User: My target is an ArsR family transcriptional regulator from Gammaproteobacteria, and my binder is an antibody Fv.

Target: MFALKGVLRADTQEKILIYLLTRESGYGSEIAAFYSVAVNPVQKQLARLESDGVVVSHLVGKVRVFQLNPRYPFLEPLKLLLKAALNAYPPALSQALLIKRTRPRQAGKPLVAARTTEE

Starting Fv: VH: QVQLVQSGAEVKKPGSSVKVSCKASGGTLSYDFVHWVRQAPGQGLEWMGIIFFVRGNAYYNQRFKGRVTITADESTSTAYMELSSLRSEDTAVYYCARLGGSEDSYKGMDVWGQGTLVTVSS VL: DIVMTQTPLSLSVTPGQPASISCRSSQSLDEDGLDGFLHWYLQKPGQSPQLLIYEDSNRFSGVPDRFSGSGSGTDFTLKISRVEAEDVGVYYCMQNLQILLTFGQGTKLEIK

Backbone model:
Amino acid sequence: MFALKGVLRADTQEKILIYLLTRESGYGSEIAAFYSVAVNPVQKQLARLESDGVVVSHLVGKVRVFQLNPRYPFLEPLKLLLKAALNAYPPALSQALLIKRTRPRQAGKPLVAARTTEE
Amino acid sequence: QVQLVQSGAEVKKPGSSVKVSCKASGGTLSYDFVHWVRQAPGQGLEWMGIIFFVRGNAYYNQRFKGRVTITADESTSTAYMELSSLRSEDTAVYYCARLGGSEDSYKGMDVWGQGTLVTVSS
Amino acid sequence: DIVMTQTPLSLSVTPGQPASISCRSSQSLDEDGLDGFLHWYLQKPGQSPQLLIYEDSNRFSGVPDRFSGSGSGTDFTLKISRVEAEDVGVYYCMQNLQILLTFGQGTKLEIK
């Protein structure tokens, strides 16, 4: 359950920012897969956040990898807000975000692998 | 220029299962989502599910109530859709598609397979 | 689920004349300050669907400029300024705002 609805206008923005806070970087498809949401809204919000200077990106092979912009003027207050929100999350979600190298998959078992790993 | 090549047509009896393959050629599906969409004769398009190719995370249209399983084999660049407990209304053409994906897909880089006719004869 | 409703479901057009297809979604496709979640596909007879218009109004590569898409929120329109014989087929709108993709019922375009 996400905690910044009254402050951030979009759940997708909170999802992206929390992911980048806890995992340092990410690309649109993996962020969408982590939260089990459509990739197109994630990619469009990443583009918006970059246009507004909140995140930056670079190409790594065929994917564009994003991270929080170290030059964003409000980066430290933003991180504090995001950390407070993270501490308010259900423990399963917070734990899933902090476990960077978990492989979610077992082929042919989408209900177990996908949902268990990403929660 | 990725192309999606699907397995050939199949005729199945009610109660059996079918597994349709979708192989990428001329490129890779790593970092892409692969969708499965079907079309019954004379009917519209119906979305069945999606898989994130490299991680194997799959999500399904609940209309199929656990009868569909979508998997991927990264080593062969192949996605699979298996539909079990077949009924006559499952007679359809089954498509795989990359509907968006990696960086290039921001510009509408959709790719569809040629379709696989599955006929369920009672 | 987001239900996509197309009108008309069938359209018969004299060559050279315009055509217009409407797509209405059961909820707004403008969400979180974003748009561009409505796409149009053409399925020509005997072929797989092919992307025609993406993100509300952008023509896919190779699509003639007689095709245009417009709209926002819940109401979207595909227009063909001058219908040609190769435009025959079934037109579908599709939304990708949610992970569960949904298509309109299709609009069959025929030449009169």
């Amino acid at each position: 359950m996400f905690a910044l609805k009254g402050v951030l206008r979009a759940d997708t923005q909170e999802k992206i920012l929390i992911y980048l806070l806890t995992r340092e970087s990410g690309y649109g498809s993996e962020i969408a897969a982590f939260y089990s949401v459509a990739v197109n809204p994630v990619q469009k919000q990443l583009a918006r956040l970059e246009s507004d200077g909140v995140v930056v990106s670079h190409l790594v092979g065929k994917v564009r990898v994003f991270q929080l912009n170290p030059r964003y003027p409000f980066l430290e207050p933003l991180k504090l807000l995001l950390k407070a929100a993270l501490n308010a999350y259900p423990p399963a979600l917070s734990q899933a975000l902090l476990i960077k190298r978990t492989r979610p998959r077992q082929a042919g078992k989408p209900l177990v692998a996908a949902r268990t790993t990403e929660e | 220029q990725v192309q999606l090549v699907q397995s050939g047509a199949e005729v199945k009896k009610p109660g059996s299962s079918v597994k349709v393959s979708c192989k990428a050629s001329g490129g890779t599906l790593s970092y892409d989502f692969v969708h499965w969409v079907r079309q019954a004769p004379g009917q519209g398009l119906e979305w069945m599910g999606i898989i994130f190719f490299v991680r194997g995370n799959a999500y399904y249209n609940q209309r199929f109530k656990g009868r569909v399983t979508i998997t991927a084999d990264e080593s062969t660049s192949t996605a699979y859709m298996e539909l079990s407990s077949l009924r006559s209304e499952d007679t359809a053409v089954y498509y795989c598609a990359r509907l968006g994906g990696s960086e290039d897909s921001y510009k509408g880089m959709d790719v569809w397979g040629q379709g696989t006719l599955v006929t369920v004869s009672s | 689920d987001i239900v996509m409703t197309q009108t008309p479901l069938s359209l018969s057009v004299t060559p050279g004349q315009p055509a217009s297809i409407s797509c209405r979604s059961s909820q707004s496709l403008d969400e979180d300050g974003l748009d561009g979640f409505l796409h149009w596909y053409l399925q020509k007879p005997g072929q797989s669907p092919q992307l025609l218009i993406y993100e509300d109004s952008n023509r896919f590569s190779g699509v003639p400029d007689r095709f245009s898409g417009s709209g926002s929120g819940t109401d979207f329109t595909l227009k063909i300024s001058r219908v040609e014989a190769e435009d025959v087929g079934v037109y579908y709108c599709m939304q990708n705002l949610q992970i569960l993709l949904t298509f309109g019922q299709g609009t069959k375009l025929e030449i009169k």

What is the site like?

Advisor: It spans helices, strands and loops, mixing basic and polar side chains with small hydrophobic patches. Every structure and binding outcome here is computed, not measured. Numbering runs sequentially along each chain, and antibody residues are marked heavy or light. Each mutant is compared with the parent sequence, the best design so far.

User: What does lysine in place of heavy Glu103 do?

Advisor: It is predicted to bind far worse. This CDR-H3 glutamate grazes target Lys62 and Arg64, while the mutant cannot be placed reliably. Repulsion between positive charges is a likely cause.

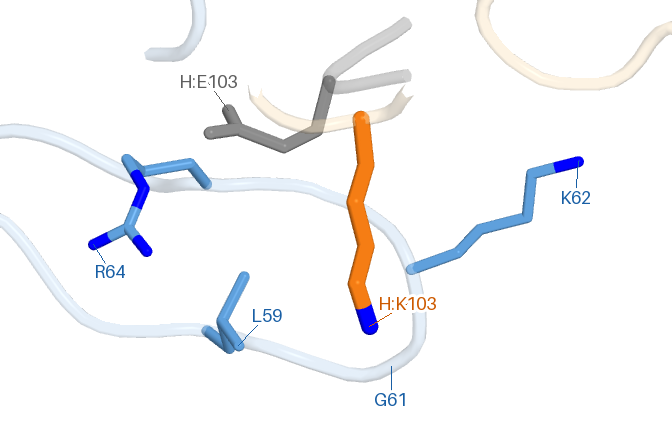
Lysine (orange) in place of heavy Glu103 (gray), with target Leu59, Lys62 and Arg64 (blue). In every panel, a dashed line is a polar contact in that particular model; the text follows the consensus of the predictions, so the two can differ.

User: Glutamine in place of light Gly33?

Advisor: The calculation strongly disfavors it. This CDR-L1 glycine makes a backbone hydrogen bond to target Arg48, and glutamine leaves no dependable binding arrangement. The loop may need glycine's flexibility.

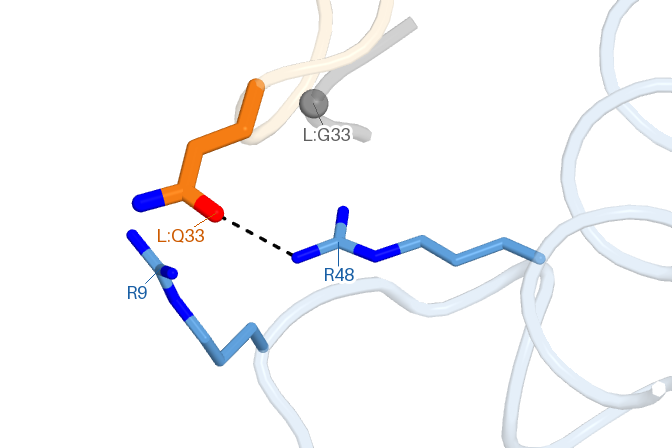
Glutamine in place of light Gly33, with target Arg9 and Arg48.

User: Histidine in place of light Asp32?

Advisor: Predicted binding is much worse. The aspartate rests against target Ala10 and makes a backbone hydrogen bond to target Gln45. With histidine the placement becomes uncertain, perhaps because this basic neighborhood prefers an acid.

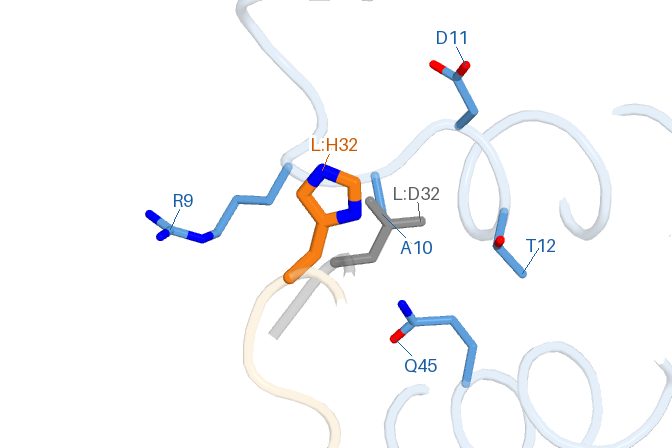
Histidine in place of light Asp32, with target Arg9, Ala10 and Gln45.

User: Glutamine in place of light Phe37?

Advisor: This mutant is predicted to bind far worse. The ring lies against target Asn40, Pro41 and Lys44, whereas glutamine yields no trustworthy complex. A flexible amide probably cannot replace that broad nonpolar face.

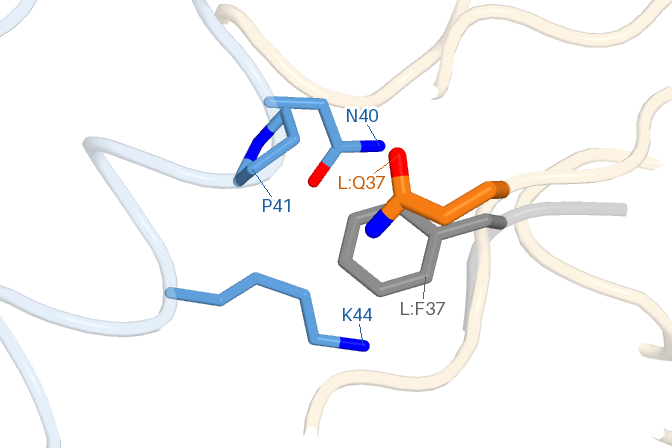
Glutamine in place of light Phe37, with target Asn40, Pro41 and Lys44.

User: Proline in place of heavy Val54?

Advisor: The calculation favors it, and it becomes the parent sequence. In CDR-H2, valine only brushes target Arg105, while proline sits against target Tyr27 and Glu30. Heavy Arg55 gains contact with target Leu111, and light Ile99 with target Ser36 and Ala38, though heavy Tyr59 lets go of that serine. Proline may hold the loop in a more suitable shape.

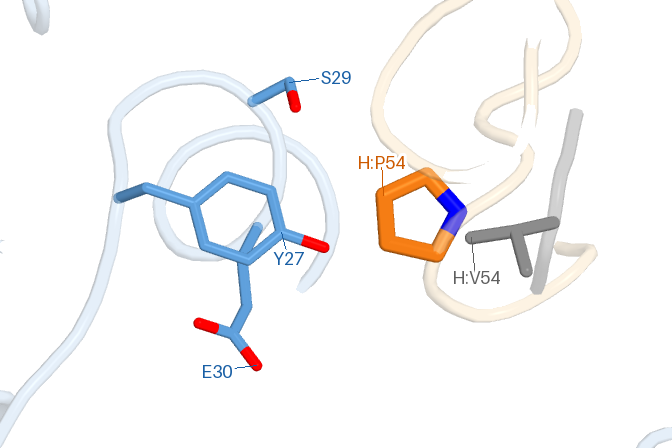
Proline in place of heavy Val54, with target Tyr27, Ser29 and Glu30.

User: Tyrosine in place of light Gly36?

Advisor: It is predicted to bind much worse. Glycine just reaches target Lys44, and the mutant has no convincing placement. The ring could crowd or distort CDR-L1.

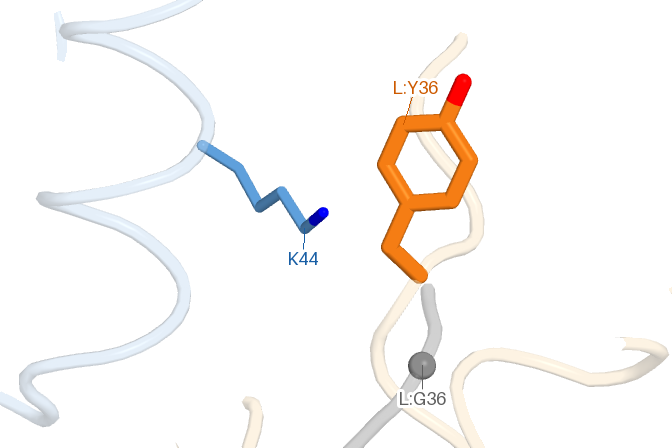
Tyrosine in place of light Gly36, with target Lys44.

User: Methionine in place of heavy Phe33?

Advisor: This substitution is predicted to bind better and is carried forward. Both side chains contact target Ser29 and Val39, but the antibody repositions. Light Glu31 now touches target Ala10 and hydrogen-bonds to target Thr12, and light Asp32 forms a salt bridge with target Arg48. Heavy Phe52 leaves target Val39, and heavy Pro54 leaves target Tyr27 and Glu30. Flexible methionine may let the light chain settle closer.

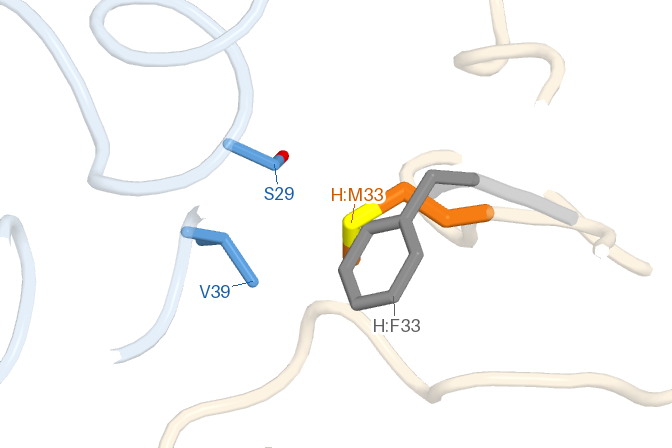
Methionine in place of heavy Phe33, with target Ser29 and Val39.

User: Isoleucine in place of heavy Asp32?

Advisor: The calculation disfavors it. Aspartate lightly touches target Lys62, while isoleucine makes no lasting contact. Losing an acid near that lysine may outweigh the accompanying separation of like-charged heavy Arg55 and target Arg101.

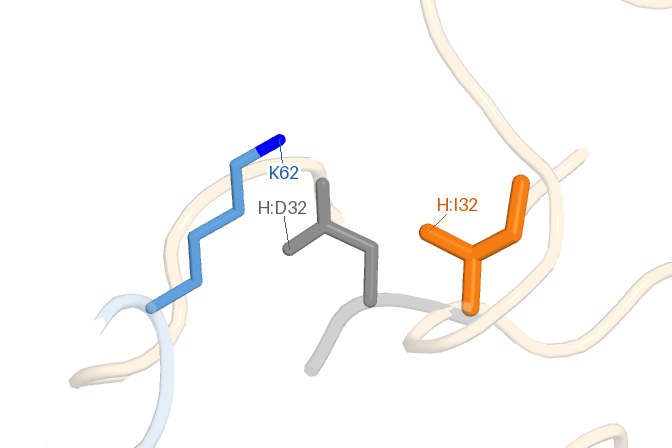
Isoleucine in place of heavy Asp32, with target Lys62.

User: Alanine in place of light Gly36?

Advisor: Binding is predicted to be far worse. Glycine's faint contact with target Lys44 disappears, as does light Asp35's backbone hydrogen bond to that lysine. Light Asp32 loses its packing against target Ala10 and its backbone bond to target Arg48. Since both alanine and tyrosine are costly, the loop probably needs a conformation that suits glycine.

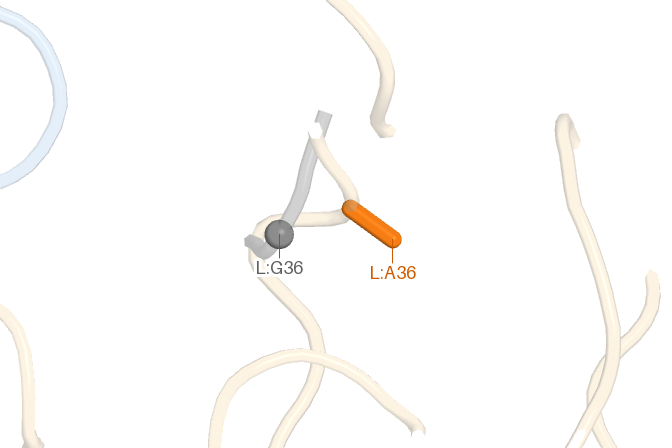
Alanine in place of light Gly36, with the previous binder overlaid on the new pose.

User: Glutamate in place of heavy Gly56?

Advisor: Predicted binding is about the same, so the parent sequence stays. Neither residue consistently touches the target. Heavy Asp32 gains a salt bridge with target Lys62 and heavy Arg55 parts from target Arg101, without evident benefit.

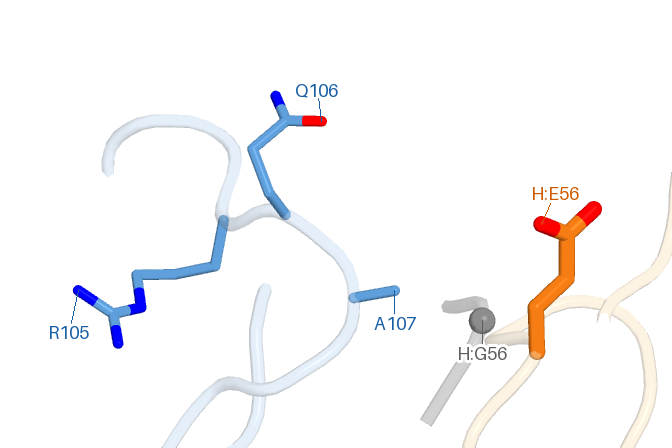
Glutamate in place of heavy Gly56, with target Arg105, Gln106 and Ala107.

User: Tyrosine in place of light Phe37?

Advisor: It is disfavored by the calculation. The ring still meets target Asn40, Pro41 and Lys44, but the antibody moves and light Asp32 loses its backbone bond to target Arg48. Together with glutamine, this suggests polar groups fit poorly here.

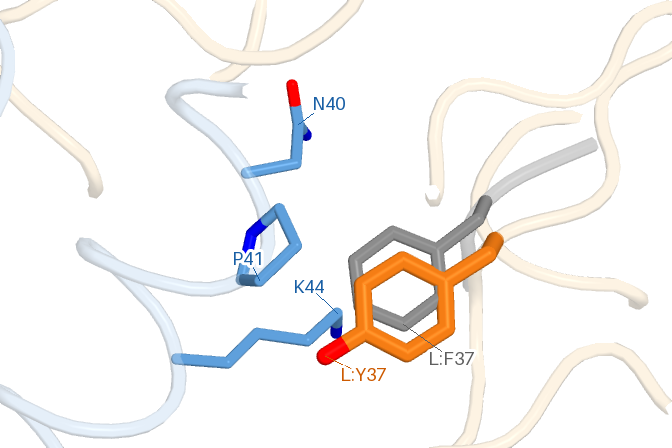
Tyrosine in place of light Phe37, with target Asn40, Pro41 and Lys44.

User: Alanine in place of heavy Met33?

Advisor: This mutant is predicted to bind worse. Methionine covers target Ser29 and Val39, but alanine scarcely reaches the valine. The complex shifts, and light Glu31 loses target Ala10 and Thr12. The position seems to need some bulk, preferably flexible.

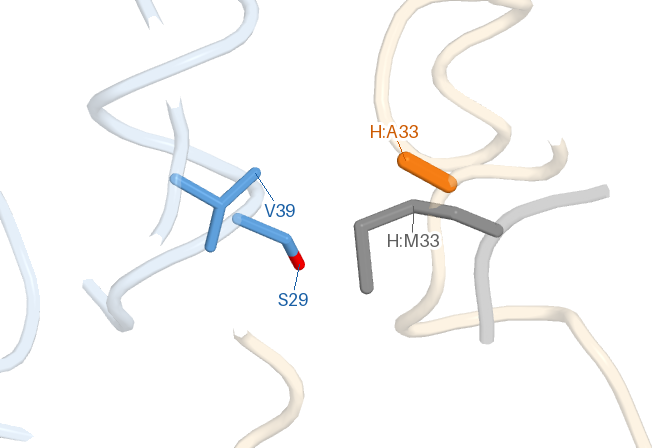
Alanine in place of heavy Met33, with target Ser29 and Val39.

User: Asparagine in place of heavy Ala58?

Advisor: The calculation is indifferent, and alanine stays. It has no stable contact, and asparagine merely skims target Arg115, suggesting a peripheral position. A salt bridge from heavy Asp32 to target Lys62 again appears without a clear gain.

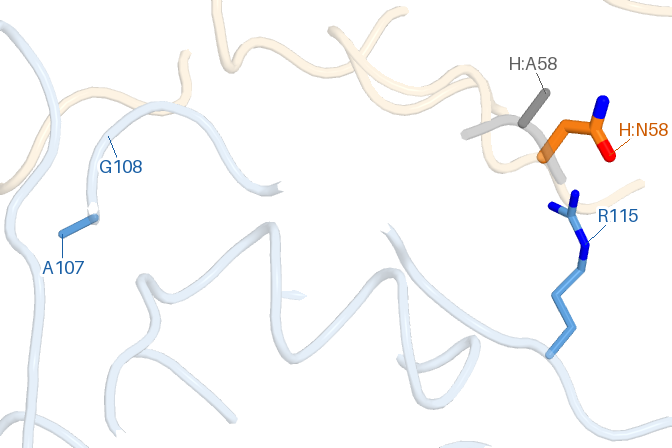
Asparagine in place of heavy Ala58, with target Ala107, Gly108 and Arg115.

User: Aspartate in place of heavy Gly100?

Advisor: It is favored by the calculation and joins the parent sequence. Neither residue holds a target contact, but the antibody resettles. Heavy Glu103 meets target Leu59, heavy Asp104 meets target Gln43, heavy Asp32 pairs with target Lys62, and heavy Arg55 moves away from target Arg101. The benefit looks indirect, perhaps through reshaping CDR-H3.

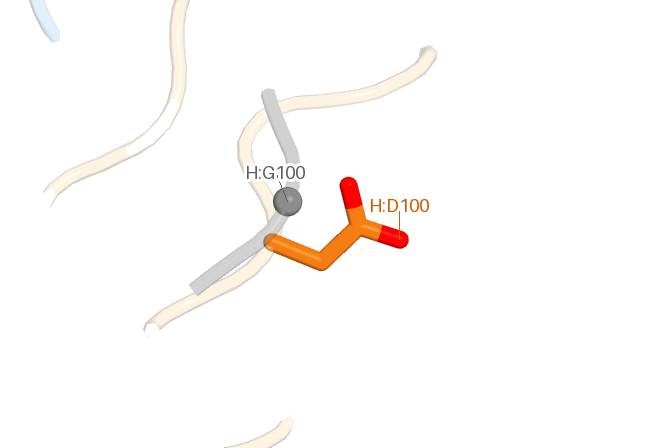
Aspartate in place of heavy Gly100.

User: Aspartate in place of heavy Glu103?

Advisor: Predicted binding is essentially unchanged, so glutamate remains. Both acids contact target Leu59 and bond backbone to backbone with target Lys62, and aspartate adds a salt bridge to target Arg64. Given the lysine result, charge appears to matter more than length.

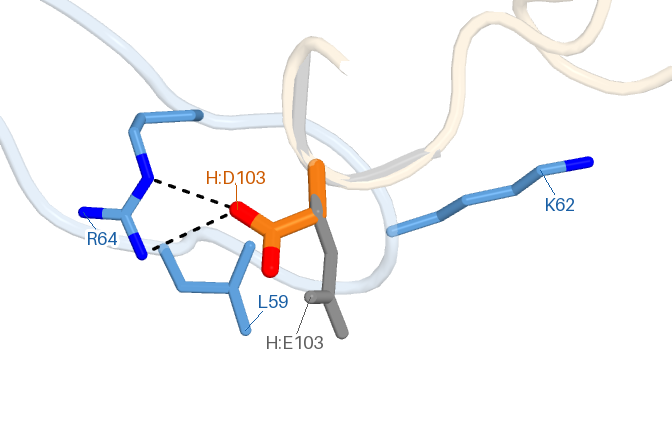
Aspartate in place of heavy Glu103, with target Leu59, Lys62 and Arg64.

User: Methionine in place of heavy Ser30?

Advisor: It is predicted to bind about equally well and is not kept. Either residue makes a backbone hydrogen bond to target Lys62, which may explain why the side chain matters little.

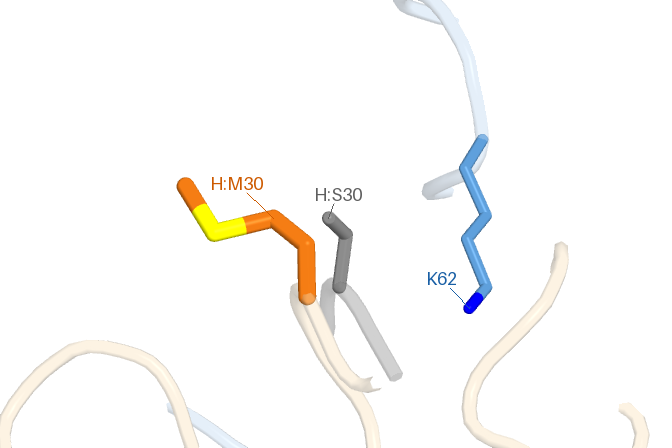
Methionine in place of heavy Ser30, with target Lys62.

User: Phenylalanine in place of heavy Tyr31?

Advisor: The calculation disfavors it strongly. Both rings lie against target Tyr27, Lys62 and Val63, but the antibody shifts. Heavy Asp104 loses target Gln43, and heavy Tyr106 loses its packing and hydrogen bond with target Ser29. In exchange, heavy Glu103 forms a salt bridge with target Arg64, and light Gly33 a backbone bond to target Arg48. The hydroxyl seems important, though the ring's own contacts do not show why.

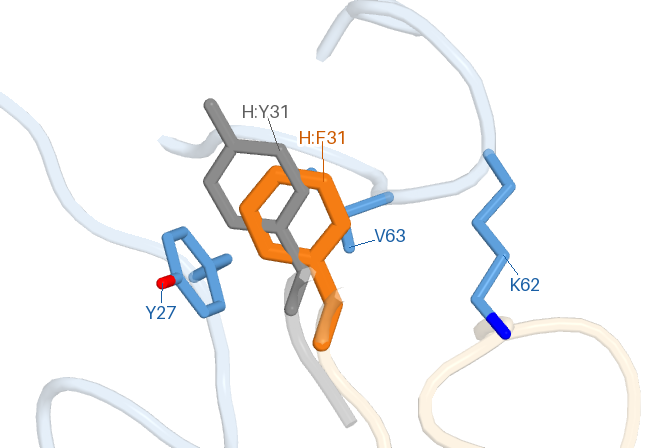
Phenylalanine in place of heavy Tyr31, with target Tyr27, Lys62 and Val63.

User: Which design comes out best overall?

Advisor: The one with proline in place of heavy Val54, methionine in place of heavy Phe33 and aspartate in place of heavy Gly100. It is predicted to bind far better than the start, with a confidently modelled interface.

Its sequence: VH: QVQLVQSGAEVKKPGSSVKVSCKASGGTLSYDMVHWVRQAPGQGLEWMGIIFFPRGNAYYNQRFKGRVTITADESTSTAYMELSSLRSEDTAVYYCARLDGSEDSYKGMDVWGQGTLVTVSS VL: DIVMTQTPLSLSVTPGQPASISCRSSQSLDEDGLDGFLHWYLQKPGQSPQLLIYEDSNRFSGVPDRFSGSGSGTDFTLKISRVEAEDVGVYYCMQNLQILLTFGQGTKLEIK

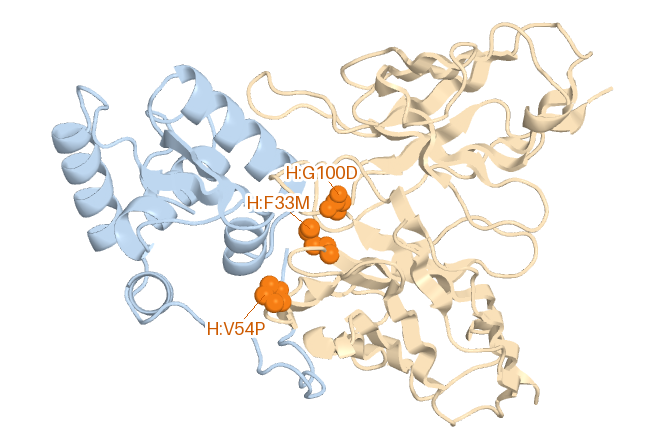
The whole final complex, target pale blue and binder pale orange, with side chains that differ from the start as orange spheres.

User: What does this target want from a binder?

Advisor: The predictions favor acids facing its basic residues: light Asp32 by target Arg9 and Arg48, heavy Asp32 by target Lys62, and either acid at heavy position 103. They favor light Phe37 against target Asn40, Pro41 and Lys44, heavy Tyr31 against target Tyr27 and Val63, and flexible, nonpolar heavy Met33 over target Val39. Heavy Pro54 and Asp100 probably help by shaping their loops. Heavy Tyr106 and light Leu34 also pack broadly, though no mutant tests them.

The changes to avoid, by these predictions, are side chains at light Gly33 or Gly36, loss of those acids, polar groups at light position 37, a tiny side chain at heavy position 33, and removal of heavy Tyr31's hydroxyl.